# Interface edits in a minibinder against a bacterial DUF3887 protein

Target, a bacterial DUF3887 domain-containing protein: MAKKTLILLLLLVSCSESQTVVDEPPQSLNSEEVLNLIFDSYKNFTNNPEKAVDTIWGFAHENNKEITGPKERFSQMLVSEPYDSIIDLREYSYEVTYEDETNVHYEVKVLAKNNNYFIITWVFEKTDCPELKKQCWLTIAVTAPSYFDSGI

Starting binder, 90 residues: QRESKYMKLYYLKDNVVQISGGKAKVIPREEAKKNGNFKGIAPYYSDFEPKSKEELSKMSAEELDKYFKDNGVRPTVLPELEEGQEYLPI

The target site combines a β-sheet surface, including Y98, N103, H105, V123 and E125, with a largely hydrophobic pocket lined by I56, F74, L78, Y83, W122 and V142. The binder lays its fourth strand against the sheet, while its C-terminal tail forms backbone hydrogen bonds with target V142 and A144 and ends in the pocket. A binder loop around A42 meets target N63.

All structures and outcomes here are computed predictions, not measurements, and real binding may differ. Each trial modifies the current lead, initially the starting binder, and is compared with it. Edits always refer to binder residues.

## Trial 1: T76I, L78M, E86L

The combination of T76I, L78M and E86L gives a poorer predicted binder. In the fourth strand, isoleucine lacks the hydroxyl with which T76 hydrogen-bonds to target E125. In the tail, L86 loses the backbone hydrogen bond to target A144. M78 gains packing against target I140, but this apparently does not offset the lost polar contacts.

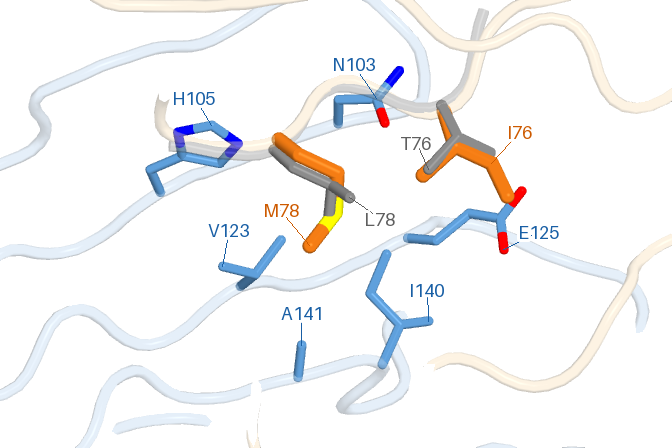
L78M and T76I near target H105, E125 and I140, with old side chains in gray, new ones in orange and target residues in blue. In every panel, a dashed line is a polar contact in that particular model; only those that persist from model to model count as bonds in the text.

## Trial 2: P43A, L81D, Y87P

Predicted affinity is lower with P43A, L81D and Y87P. All three original loop residues only graze the target, yet two neighboring backbone hydrogen bonds disappear: binder E86 to target A144, and binder P89 to target Y83. Proline restricts backbone geometry, so P87 may distort the tail, although its effect is not isolated.

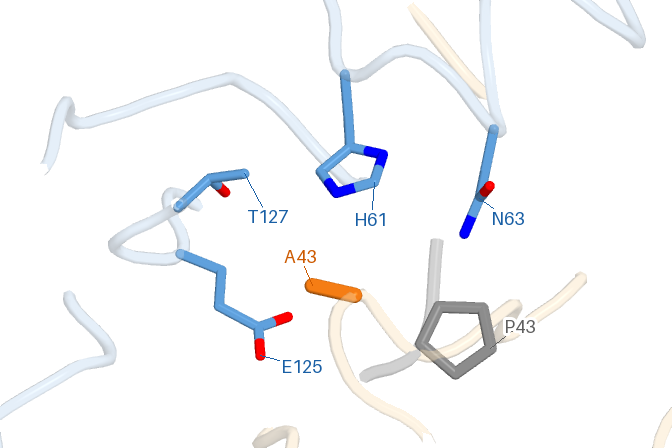
P43A beside target H61, N63 and E125.

## Trial 3: L78Q, Q85N

L78Q with Q85N produces a large predicted loss. Polar Q78 gives up leucine's light contacts with target V123 and I140. The shorter N85 no longer hydrogen-bonds to the backbone of target A144, and binder E86 loses its bond to that residue too. Loosening of either the strand or the tail could be responsible.

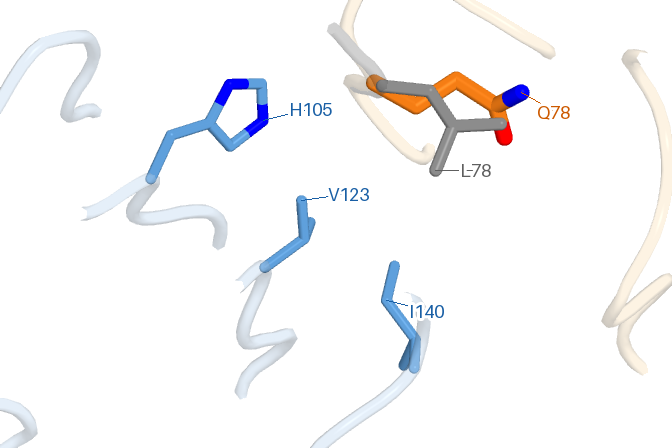
L78Q with target H105, V123 and I140.

## Trial 4: I41V, L88E, I90R

I41V, L88E and I90R leave predicted affinity about unchanged and are not kept. V41 remains peripheral, while E88 keeps its backbone bond to target V142 but loses packing against target P82 and A144. R90 contacts less of the pocket than isoleucine and hydrogen-bonds to the backbone of target Y83. The binder also shifts position, which may explain how it accommodates two charges at formerly hydrophobic sites.

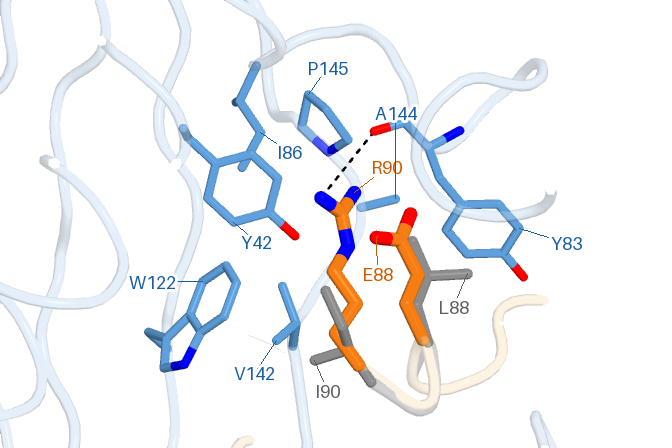
I90R and L88E among target Y83, W122, V142 and A144.

## Trial 5: R74A, V77L, E82D

The predicted effect of R74A, V77L and E82D is negative. Truncating loop residue R74 removes its packing against target T102 and its hydrogen bond to the backbone of target K126. L77 retains a backbone bond to target H105 but loses the one to target N103, perhaps because β-branched valine suits the strand better. Position 82 makes no lasting contact in either form.

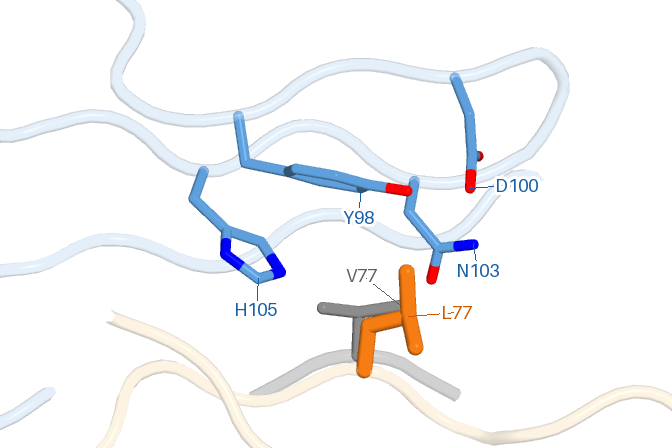
V77L next to target Y98, N103 and H105.

## Trial 6: P43F, R74K, Y87F

P43F, R74K and Y87F yield a better predicted binder, which becomes the current lead. Whereas Y87 only brushes the target, F87 rests against target A141 and T143, suggesting that the ring fits this small surface better without a hydroxyl. F43 remains marginal and K74 makes less contact than arginine. The tail edit is thus a plausible, though unisolated, source of the gain.

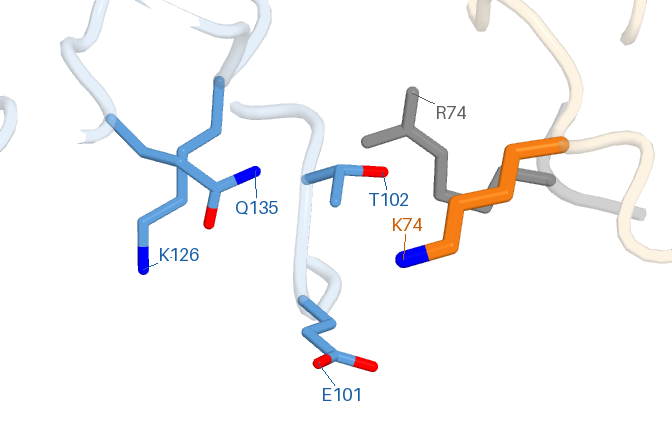
R74K near target E101, T102 and K126.

## Trial 7: F43P, Y44A, L88F

With F43P, Y44A and L88F, the design is inferior by the score. In the current lead, loop residue Y44 hydrogen-bonds to target H61 and E125 and lies against both; alanine does neither. F88 extends its packing to target V142 and P145, but binder P89 loses its backbone bond to target Y83. Position 43 stays peripheral, so the missing hydrogen bonds offer the likelier explanation.

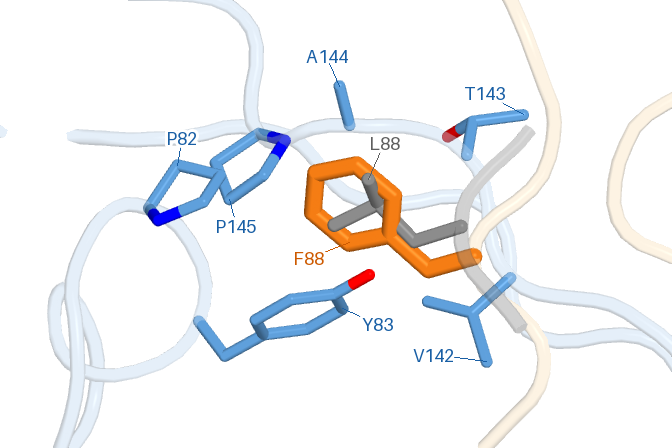
L88F with target P82, Y83, V142 and P145.

## Trial 8: S4T, E86T

S4T and E86T are essentially neutral in the prediction, and the current lead stands. Either residue at position 4 only skims target T97. T86 preserves the bond to target A144, as is reasonable for an interaction made by backbone atoms.

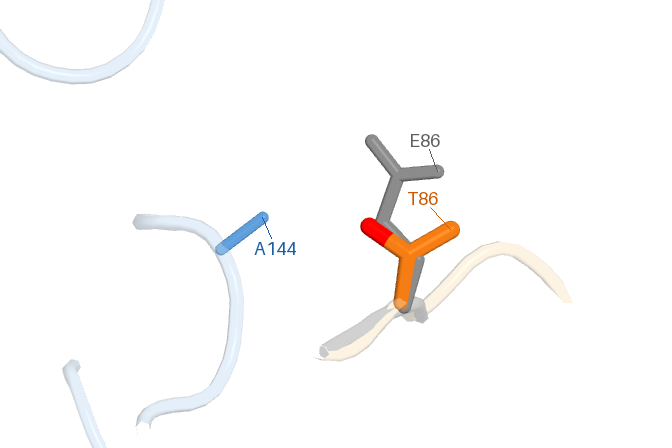
E86T beside target A144.

## Trial 9: F43Y, L78R

Predicted affinity is much lower after F43Y and L78R. Y43 gains a backbone hydrogen bond to target N63, and R78 presses against target I140, which leucine touches only lightly. These contacts do not explain the result. One possibility is the cost of placing a charge against a hydrophobic part of the sheet.

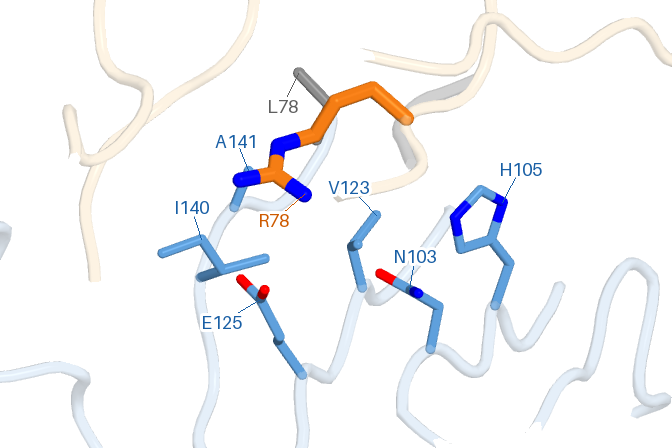
L78R near target H105, V123, E125 and I140.

## Trial 10: I41V, Y44N, E86K

I41V, Y44N and E86K bring a predicted gain and are carried forward. N44 keeps tyrosine's hydrogen bonds to target H61 and E125 with less bulk, and V41 settles against target A141. Between them, binder A42 gains backbone hydrogen bonds to target N64 and I140, suggesting that smaller side chains let the loop sit closer. K86 may also contribute, adding packing against target A144 to its backbone bond.

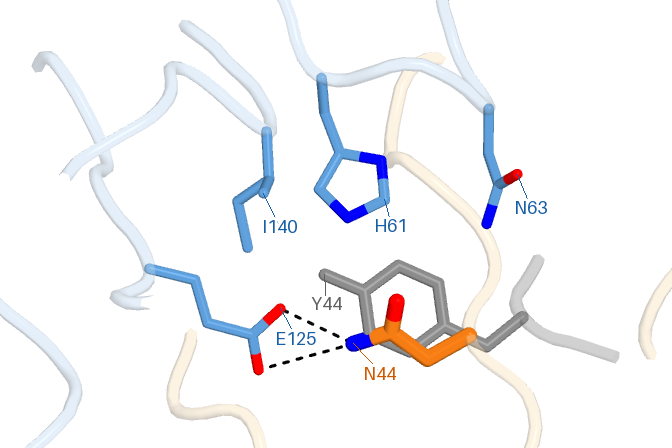
Y44N with target H61, N63, E125 and I140.

## Trial 11: A42P, P75G

A42P and P75G make the design a poorer predicted binder. Proline has no amide hydrogen to donate, and P42 loses alanine's backbone bonds to target I140 and N64. The neighboring binder residues V41 and N44 also lose contacts. G75 preserves its backbone bond to target N103, which points toward position 42 as the cause, although glycine's flexibility could also matter.

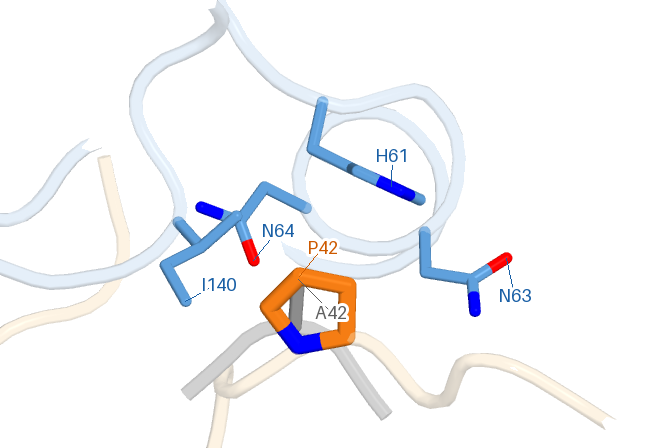
A42P among target H61, N63, N64 and I140.

## Trial 12: G36P, K39D

The design with G36P and K39D is superior by the score and becomes the current lead. Loop position 36 stays clear of the target, and D39 adds only a glancing contact with target I67. Elsewhere, binder K74 switches its salt bridge from target E101 to E125, while binder N44 and P75 lose their bonds to target H61 and N103, respectively. The benefit may be indirect, through loop shape or charge; the contacts do not settle it.

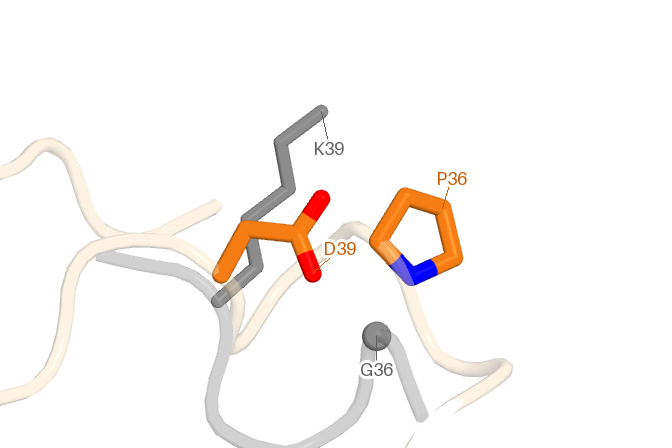
K39D and G36P, with no target residue near enough to be drawn.

## Trial 13: F43N, N44E, E83P

A predicted loss follows F43N, N44E and E83P. N43 retains the backbone bond to target N63, and position 83 remains away from the interface. E44 bonds to target H61 in place of target E125, and the salt bridge from binder K74 moves back to target E101. An acidic residue at 44 may be a poor neighbor for the carboxylate of target E125.

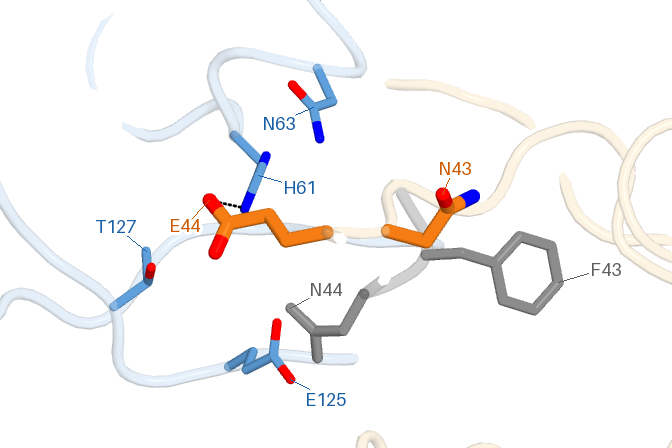
N44E and F43N near target H61, N63 and E125.

## Trial 14: G40L, F87L, L88K

G40L, F87L and L88K have a strongly negative predicted effect. In the tail, L87 loses the ring's packing against target T143, and K88 loses leucine's against target A144. L40 makes little contact itself, but nearby binder A42 and F43 lose their backbone bonds to target I140 and N63. Glycine may permit a loop conformation that leucine disfavors, so both regions could contribute.

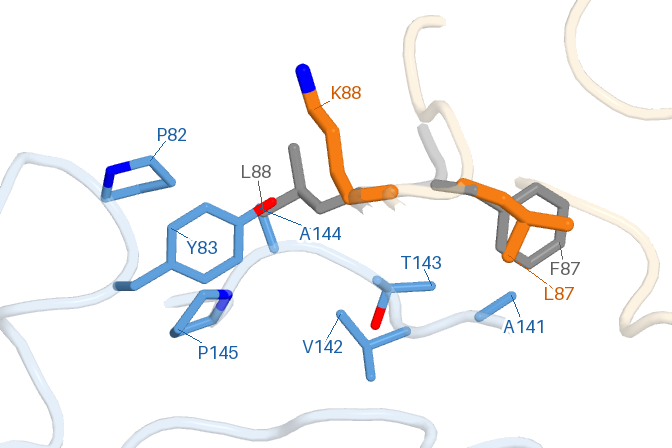
L88K and F87L with target Y83, A141, T143 and A144.

## Trial 15: Y6F, D39L, N44D

Y6F, D39L and N44D lower predicted affinity. F6, in the first strand, keeps its contact with target Y98 and adds target H105, while position 39 remains marginal. D44 bonds to target H61 but puts a negative charge near target E125, which loses both its hydrogen bond from this position and its salt bridge with binder K74. As in trial 13, charge repulsion is a reasonable inference.

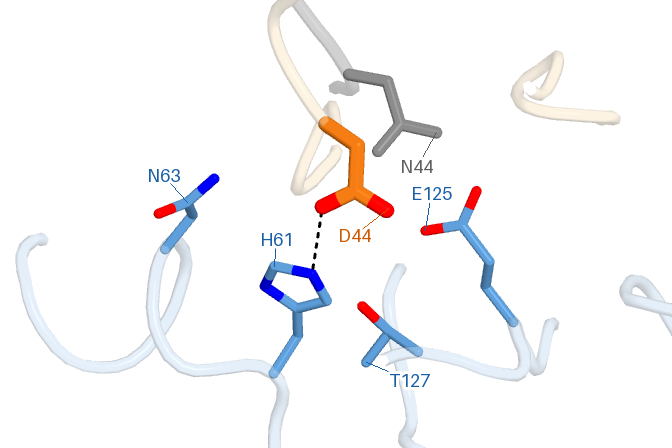
N44D beside target H61, N63 and E125.

## Trial 16: A42E, P89L, I90W

A42E, P89L and I90W give a far poorer predicted binder. E42 loses alanine's packing against target H61 and I140, along with the backbone bond to the latter, and L89 loses contact with target T68. W90 retains isoleucine's pocket contacts, adding target M77 and a backbone bond to target N64. Any benefit from the larger ring appears to be outweighed, possibly by the disturbed loop at 42.

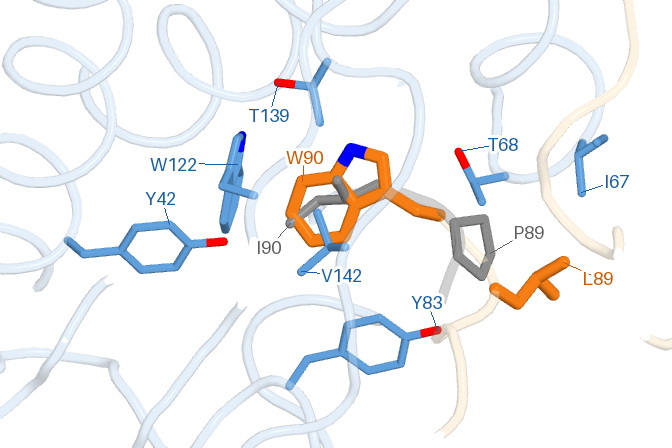
I90W and P89L among target I67, T68, Y83 and W122.

## Trial 17: V41Q, F87N, I90L

V41Q, F87N and I90L leave the design far inferior by the score. Although leucine is an isomer of isoleucine, L90 loses packing against target I56, L78 and T139, suggesting that shape matters in the pocket. N87 loses contact with target T143. Q41 stays peripheral, but adjacent binder A42 loses its backbone bond to target I140. Any of these could contribute.

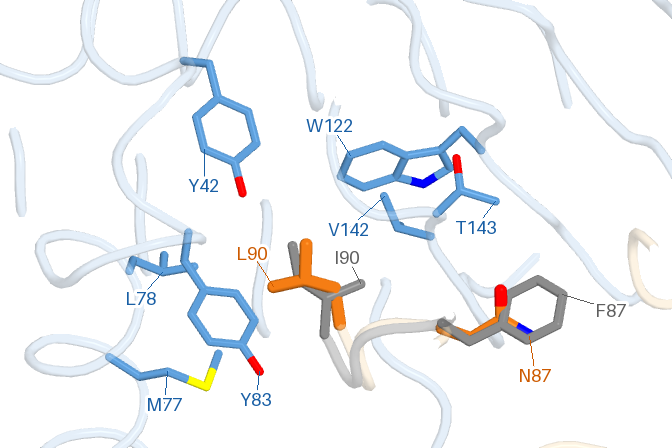
I90L and F87N with target L78, Y83, W122 and T143.

## Final design

The best design is that of trial 12, carrying G36P, K39D, I41V, P43F, Y44N, R74K, E86K and Y87F. It is a far better predicted binder than the starting design, and its interface is modelled with confidence.

Final sequence: QRESKYMKLYYLKDNVVQISGGKAKVIPREEAKKNPNFDGVAFNYSDFEPKSKEELSKMSAEELDKYFKDNGVKPTVLPELEEGQKFLPI

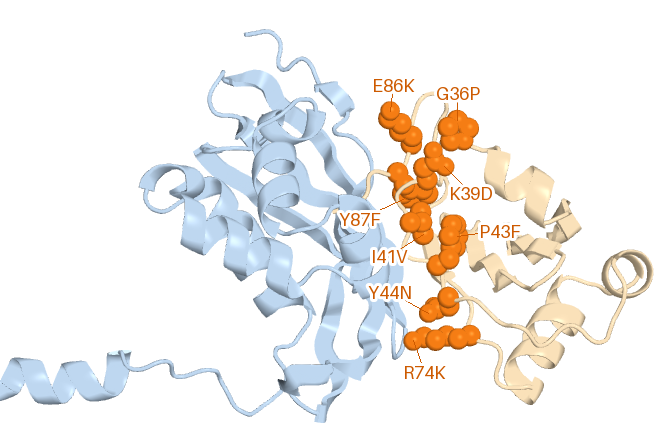
The final complex, with the target in pale blue, the binder in pale orange and side chains that differ from the start as orange spheres.

## What the predictions favor

The predictions favor a binder that engages this target through a tail, a strand and a loop, each held partly by backbone hydrogen bonds. In the tail, binder positions 86, 88 and 89 bond to target A144, V142 and Y83. Position 86 accepts glutamate, threonine or lysine. The preferred packing comes from phenylalanine at 87, leucine at 88, proline at 89 and isoleucine in the pocket at 90, although E88 and R90 are tolerated together in a shifted pose.

Along the strand, binder V77 and P79 supply compact nonpolar contacts with the target sheet, supported by binder Y6 against target Y98. Leucine is favored at binder position 78, since designs with methionine, glutamine or arginine there all have lower predicted affinity.

In the loop, the predictions favor small residues, G40, V41 and A42, with the backbone of A42 free to bond to target I140. Target E125 is best matched by a neutral hydrogen-bond donor at binder position 44 and a positive side chain at 74.

Changes to avoid include acids at binder position 44, proline or glutamate at 42, and loss of the aromatic ring at 87. Because every trial combines edits, these preferences are inferences from recurring patterns, and added contacts alone do not ensure higher predicted affinity.